Replacements in a minibinder against 5-formyltetrahydrofolate cyclo-ligase

The target is 5-formyltetrahydrofolate cyclo-ligase from Alphaproteobacteria.

Target sequence: MRKRIFRQLKRLSDQAVGADHRLAINLFGALSLCSGMVVSGYWPMRKEINVLPCLSALLSYGCRTALPVILEDKHALIFRAWSPGDQLVKGLYGTFEPRPDAEVVYPTLLLVPLVAFDRSGNRLGYGGGYYDRTLVSLHERHAIRAIGVGYAGQEVNCVPVGAHDVMLNGFLTENGFIKILE

Starting binder sequence: MKKEEKKKIYKILLKIVNKLIKIIHRIIEIFSKSKGGSESLKSETYEAFFKLFVFLAKIKNKLRKKLKK

Backbone model:
């Protein structure tokens, strides 16, 4: 499933002119946002939908933004404050991350990257289980909303689920928002 | 200008900004379902509306701060 979807991601990326801007506008149409809210994104890989316009619009609205950091394999992510235009460093697992001296923050809204998703609220991630562990950890701390983000074409009929997979509150694409949980 | 009169103006402006954001969202929704036009022209249109949307989000944030005092 991952290999087939990765091939489709290239096609979706090539065909999705303006999808990043539509995604950002759809975010604000679908979600209740507060000034001062901490929202996590991700540094987009070349094929993933570009979430940076979402982060820029959130900053303009008065939110704080953050990116994930992988400290240890098979552990929950931490988040450090980061805004578009801030410096990035290469992390231990080849990801681009905020500087190590950036403030650690705890998001209440998470924009979660995915490979595929379904209408039941399941997602296929990149295989590390980082977000599943992270959502469990953050939920113990405070109420959160976790929104999977991707191209509309990343929807599949059924995502294989594991015992520890965490269901998301919804999915956001360039075509709109799909509500799963309240 | 009195503090109460300024607050009244800020509330009116906030209502206007919220309506404009809603209109932009509606326009983008209509454009995303349109089958006409080139993808290049659609991309330019989305970018123009996104820039306006970001500007309005900044104004909304400033107005909300003014109302909090």
């Amino acid at each position: 499933m991952r290999k087939r979807i990765f091939r489709q991601l290239k096609r979706l990326s090539d065909q999705a002119v303006g999808a990043d801007h539509r995604l950002a506008i759809n975010l604000f149409g679908a979600l209740s946002l507060c000034s001062g809210m901490v929202v996590s994104g991700y540094w987009p890989m070349r094929k993933e939908i570009n979430v940076l316009p979402c982060l820029s619009a959130l900053l303009s609205y008065g939110c704080r933004t953050a990116l994930p950091v992988i400290l240890e394999d098979k552990h929950a992510l931490i988040f450090r404050a980061w805004s578009p235009g801030d410096q990035l460093v290469k992390g231990l697992y080849g990801t681009f991350e905020p500087r190590p001296d950036a403030e650690v923050v705890y998001p209440t809204l998470l924009l979660v990257p995915l490979v595929a998703f379904d209408r039941s609220g399941n997602r296929l991630g990149y295989g590390g289980g980082y977000y599943d562990r992270t959502l469990v950890s953050l939920h113990e701390r405070h109420a959160i909303r976790a929104i999977g983000v991707g191209y509309a074409g990343q929807e599949v009929n059924c995502v294989p689920v594991g015992a520890h997979d965490v269901m998301l509150n919804g999915f956001l694409t360039e075509n709109g928002f799909i509500k799963i949980l309240e | 200008m009195k503090k109460e009169e300024k607050k009244k103006i800020y509330k009116i402006l906030l209502k206007i900004v919220n309506k404009l954001i809603k209109i932009i969202h509606r326009i983008i929704e209509i454009f995303s379902k349109s089958k006409g036009g080139s993808e290049s022209l659609k991309s330019e249109t989305y970018e123009a509306f996104f820039k306006l949307f970001v500007f309005l989000a900044k104004i909304k944030n400033k107005l909300r701060k003014k109302l909090k005092k």

Nothing here is measured in a lab: structures and outcomes alike are computed predictions.

Variant 1. F53L+K60D alters the binder's second helix, where Phe53 rests on target Ile25 and Phe28, and Lys60 on target Tyr61. Computed for this pair: weaker binding than the starting design, which remains the parent. No reliable pose emerges, so the loss cannot be assigned to the smaller side chain or to the reversed charge.

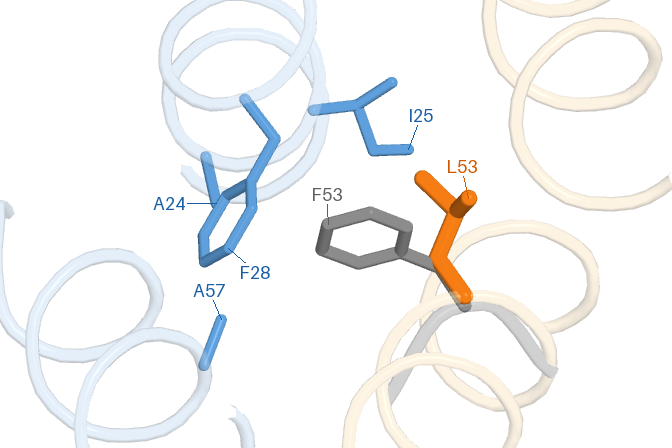
F53L laid onto the parent's pose near target Ile25 and Phe28, with the old side chain gray, the new one orange and target residues blue. Dashes in these pictures mark polar contacts in a single prediction; a bond that most other predictions lack is treated as absent in the text.

Variant 2. E39M+Y46F replaces Glu39, which touches target Val17, and Tyr46, which lies against target Gly18 and Arg22. Our model suggests that the pair hinders recognition of the target. The binder's placement is uncertain. Both replacements remove polar groups, and either could be responsible.

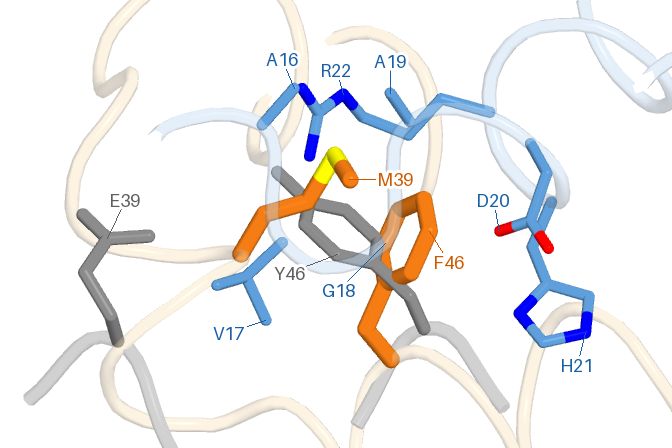
E39M+Y46F laid onto the parent's pose, with target Val17, Gly18 and Arg22.

Variant 3. S32Q+E39Y changes Ser32, a first-helix residue that only grazes target Arg22, and Glu39, beside target Val17. Predicted binding strength seems lower than for the parent. There is no dependable pose to explain why, though both losing replacements of Glu39 give up its charge.

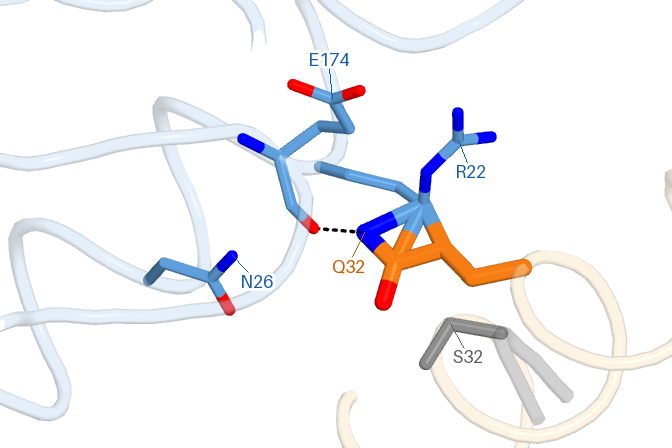
S32Q with target Arg22, Asn26 and Glu174.

Variant 4. I28Y replaces a first-helix isoleucine lying against target Arg22 and Ile25. In the prediction, the change seems to help greatly. Tyr28 keeps both contacts and also reaches target Asn26, packing against it and forming a hydrogen bond. A longer side chain with a polar tip probably suits this mixed surface, outweighing the loss of two contacts elsewhere: binder His25 with target Ile25, and binder Phe53 with target Phe28. This variant becomes the parent.

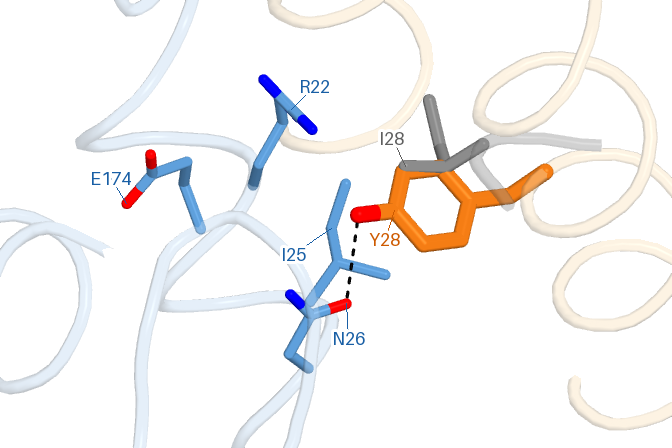
I28Y with target Arg22, Ile25 and Asn26.

Variant 5. N61D replaces binder Asn61, which sits against target Tyr61. Against the parent, the variant loses on predicted affinity. Asp61 touches the same tyrosine, so the contacts do not explain the loss. A negative charge may be less welcome here than a neutral amide of similar shape.

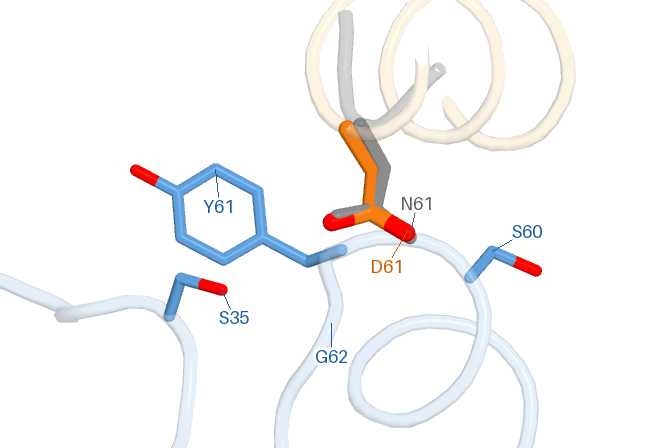
N61D with target Ser60, Tyr61 and Gly62.

Variant 6. V54I+K60I changes Val54, in contact with target Ala57, and Lys60, in contact with target Tyr61. Computed for this pair: essentially unaltered binding. Ile54 additionally reaches target Ser60, and Ile60 stays on target Tyr61. Binder His25 regains target Ile25 and hydrogen-bonds to its backbone. The extra contacts bring no net benefit and the parent stays, but position 60 appears able to do without a positive charge.

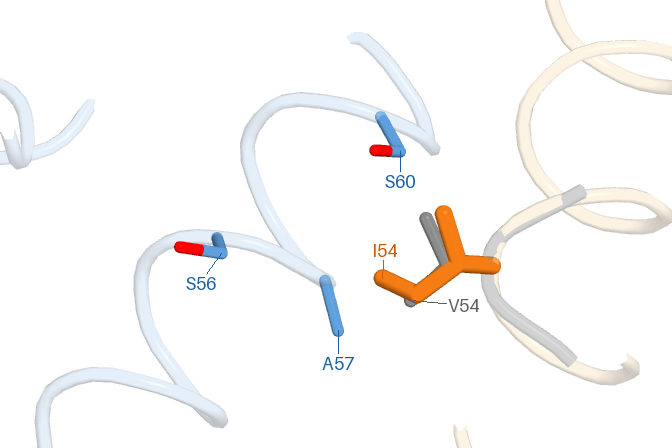
V54I with target Ser56, Ala57 and Ser60.

Variant 7. Y28V+Y46F replaces two tyrosines: Tyr28 touches target Arg22, Ile25 and Asn26, and Tyr46 touches target Val17, Gly18 and Arg22. Our model suggests that the pair hinders recognition. Phe46 keeps its contacts, whereas Val28 loses Asn26 and the hydrogen bond to it. That loss is the likelier cause, although it is not isolated. Added packing by binder His25, Ser32 and Phe53 does not compensate.

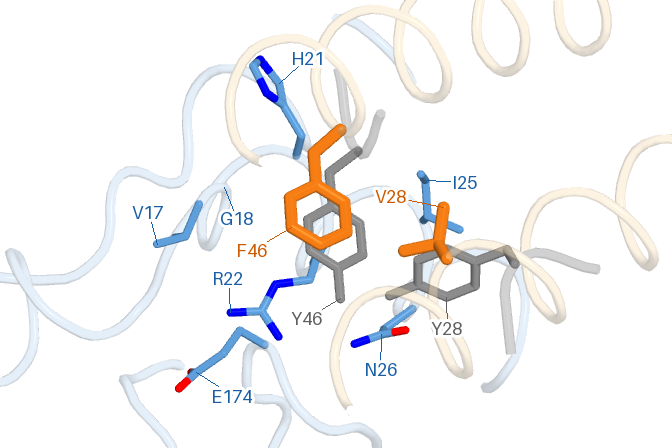
Y28V+Y46F with target Val17, Gly18, Arg22, Ile25 and Asn26.

Variant 8. F50H+K60E replaces Phe50, which covers target His21, Ala24, Ile25 and Pro53, and Lys60, next to target Tyr61. Predicted binding strength seems far lower than for the parent, and no credible pose is found. Histidine may be too polar for this largely nonpolar patch. An acid at position 60, as in variant 1, could also contribute.

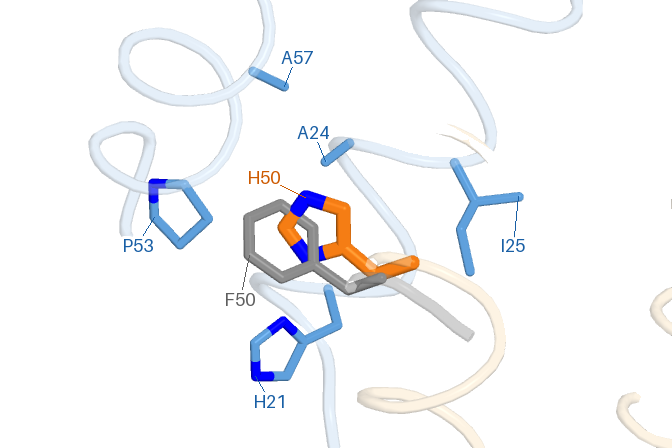
F50H with target His21, Ala24, Ile25 and Pro53.

Variant 9. I21Q+F50Y changes Ile21, which has no consistent target contact, and Phe50, on the patch around target Ala24 and Pro53. In the prediction, the change seems to help. Tyr50 keeps all four of the ring's partners and adds a hydrogen bond to the backbone of target Pro53, while binder His25 loses target Gly29. Gln21 makes no lasting contact either, so the new hydroxyl is the likelier source of the gain, though it is not tested alone. Both replacements enter the parent.

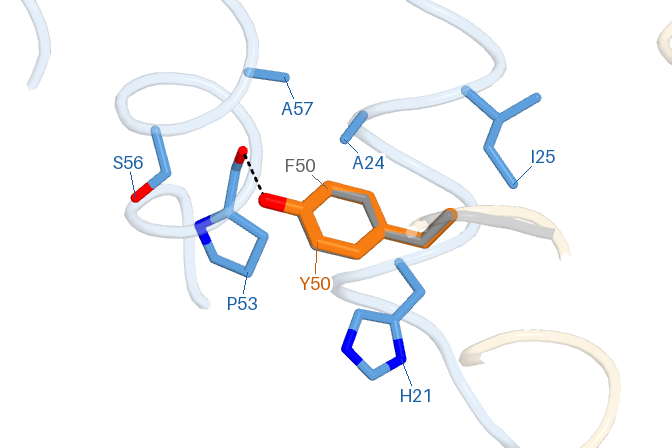
F50Y with target His21, Ala24, Ile25 and Pro53.

Variant 10. Y50K+A57E replaces Tyr50, with its ring packing and bond to target Pro53, and binder Ala57, which touches target Ser60 and Tyr61. Against the parent, the variant loses heavily on predicted affinity. The model cannot place it with confidence. Two charges at previously uncharged contact sites would plausibly be costly to bury.

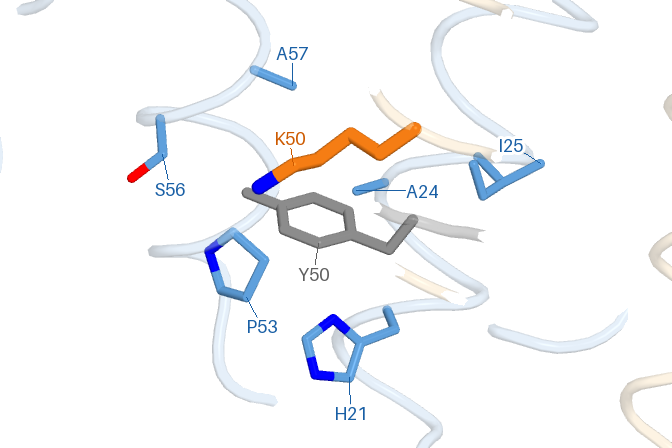
Y50K with target His21, Ala24, Ile25 and Pro53.

Variant 11. F49W+Y50D changes Phe49, which only brushes target Ile25, and Tyr50, on the patch around target Ala24 and Pro53. Computed for this pair: much weaker binding, with no reliable pose. A short, charged aspartate is unlikely to cover the surface that the ring does, although the bulkier Trp49 may share the blame.

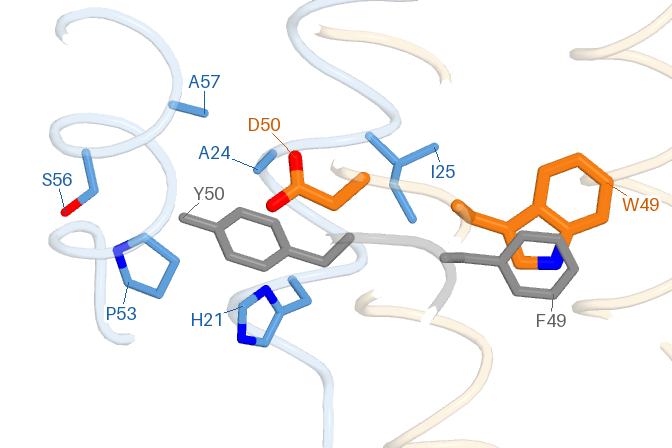
F49W+Y50D with target His21, Ala24, Ile25 and Pro53.

Variant 12. Y28H+N61Y replaces Tyr28, which lies on target Arg22 and Ile25 and bonds to target Asn26, and Asn61, beside target Tyr61. Our model suggests that the pair hinders recognition. His28 retains only Ile25, while the new binder Tyr61 spreads over target Ser35, Tyr61 and Gly62. Binder His25 picks up a hydrogen bond to target Asn26 and binder Phe53 regains target Phe28. However, binder Ala57 loses target Ser60, and binder Arg64 trades its bond to the backbone of target Tyr61 for one to the side chain. The reduced reach at position 28 may outweigh the gains.

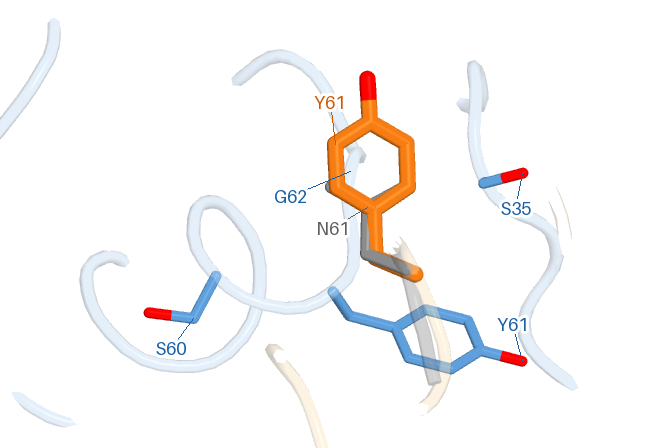
N61Y with target Ser35, Tyr61 and Gly62.

Variant 13. S43F+A57H changes Ser43, in marginal contact with target Val17, and binder Ala57, against target Ser60 and Tyr61. Predicted binding strength seems far lower than for the parent. The pose is unresolved, so the cause is open. Either new ring may fit poorly, and histidine also makes a nonpolar position polar.

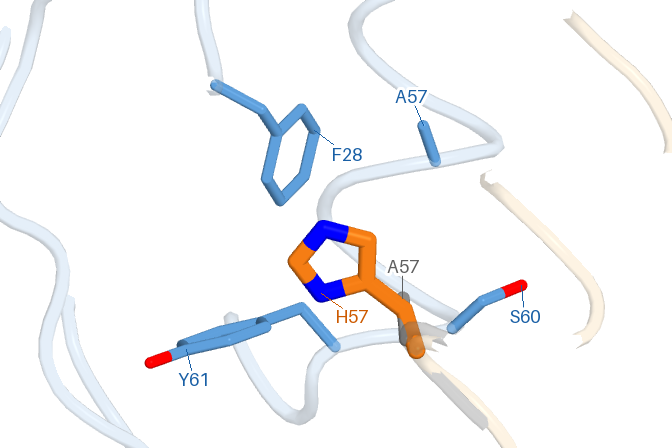
A57H laid onto the parent's pose, with target Phe28, Ala57, Ser60 and Tyr61.

Variant 14. Y50A+A57V replaces Tyr50, which spans target His21, Ala24, Ile25 and Pro53, and binder Ala57, by target Ser60 and Tyr61. In the prediction, the change seems to hurt badly, leaving no trustworthy pose. Alanine can supply neither the ring's packing nor its hydrogen bond. That could account for the loss, so little can be concluded about Val57.

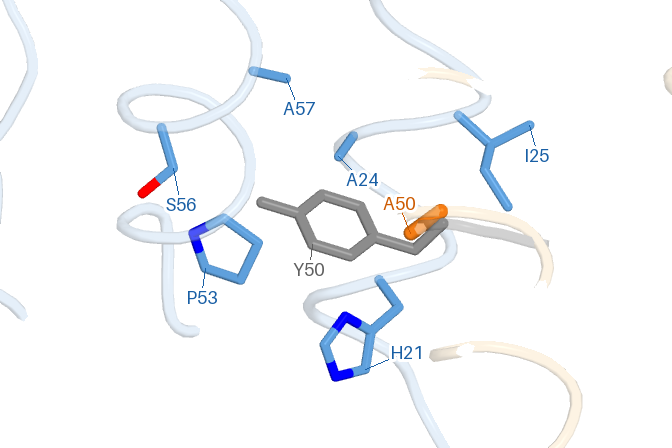
Y50A with target His21, Ala24, Ile25 and Pro53.

Variant 15. F53L+A57L changes Phe53, now touching only target Ile25, and binder Ala57, a helical turn away on target Ser60 and Tyr61. Against the parent, the variant wins on predicted affinity. Leu53 contacts target Ile25 and Phe28, and Leu57 adds target Phe28 and Ala57 to the alanine's partners. Binder Tyr28 also packs against target Asn26 again. The leucines probably fill this hydrophobic surface better together. F53L also appears in the losing variant 1, so that loss may reflect Asp60 or the absence of Leu57. Both leucines are carried forward.

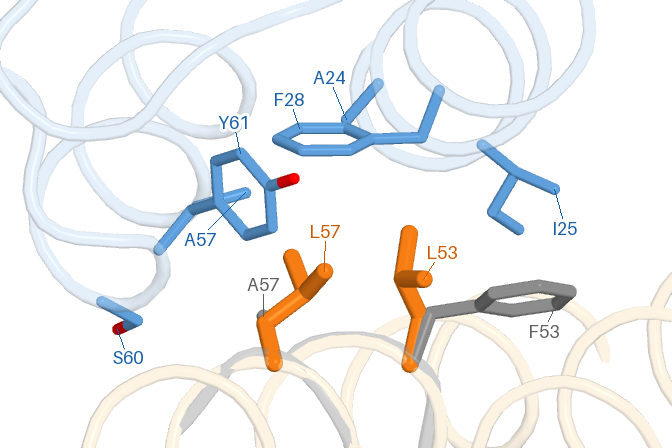
F53L+A57L with target Ile25, Phe28, Ala57, Ser60 and Tyr61.

Variant 16. Y46F+E47K replaces Tyr46, on target Val17, Gly18 and Arg22, and Glu47, on target His21. Computed for this pair: much weaker binding, without a dependable pose. Lys47 may be unfavorable near target His21 and Arg22. However, every variant containing Y46F loses, so the missing hydroxyl remains a suspect too.

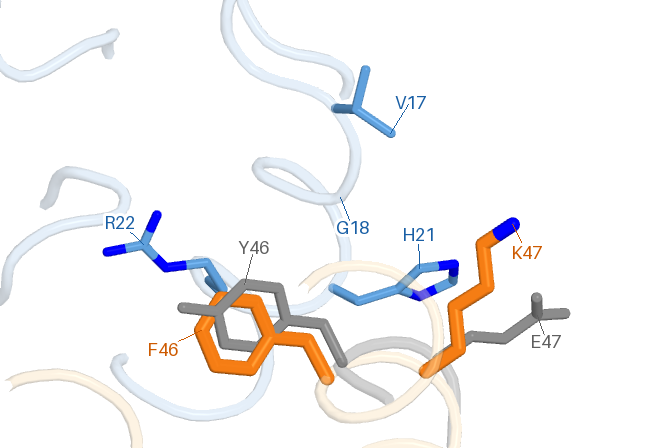
Y46F+E47K with target Val17, Gly18, His21 and Arg22.

The best design is variant 15, carrying I21Q+I28Y+F50Y+F53L+A57L. Its interface is modelled with confidence, and its predicted binding is far stronger than that of the starting design.

Final binder sequence: MKKEEKKKIYKILLKIVNKLQKIIHRIYEIFSKSKGGSESLKSETYEAFYKLLVFLLKIKNKLRKKLKK

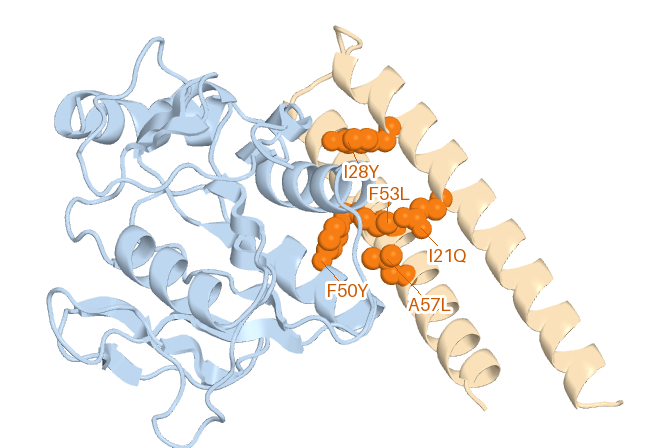
The whole final complex, with the target pale blue, the binder pale orange and the side chains that differ from the start as orange spheres.

The predictions favor a binder that covers this target's nonpolar helical surface and reaches the polar groups at its edges. Tyrosine at binder position 28 has the clearest support, packing on target Arg22 and Ile25 and bonding to Asn26. Position 50 favors a large aromatic ring over target His21, Ala24, Ile25 and Pro53, preferably tyrosine, which bonds to the Pro53 backbone. Positions 53 and 57 favor a pair of leucines around target Phe28. At the two ends of the interface, the best design keeps Glu39, Tyr46 and Glu47 along target Val17 to Arg22, and Asn61 and Arg64 on target Tyr61.

The predictions disfavor an acid at binder position 61. On the weaker evidence of paired replacements, they also argue against shorter side chains at 28, small or charged residues or histidine at 50, glutamate or histidine at 57, acids at 60, and replacing Glu39, Tyr46 or Glu47.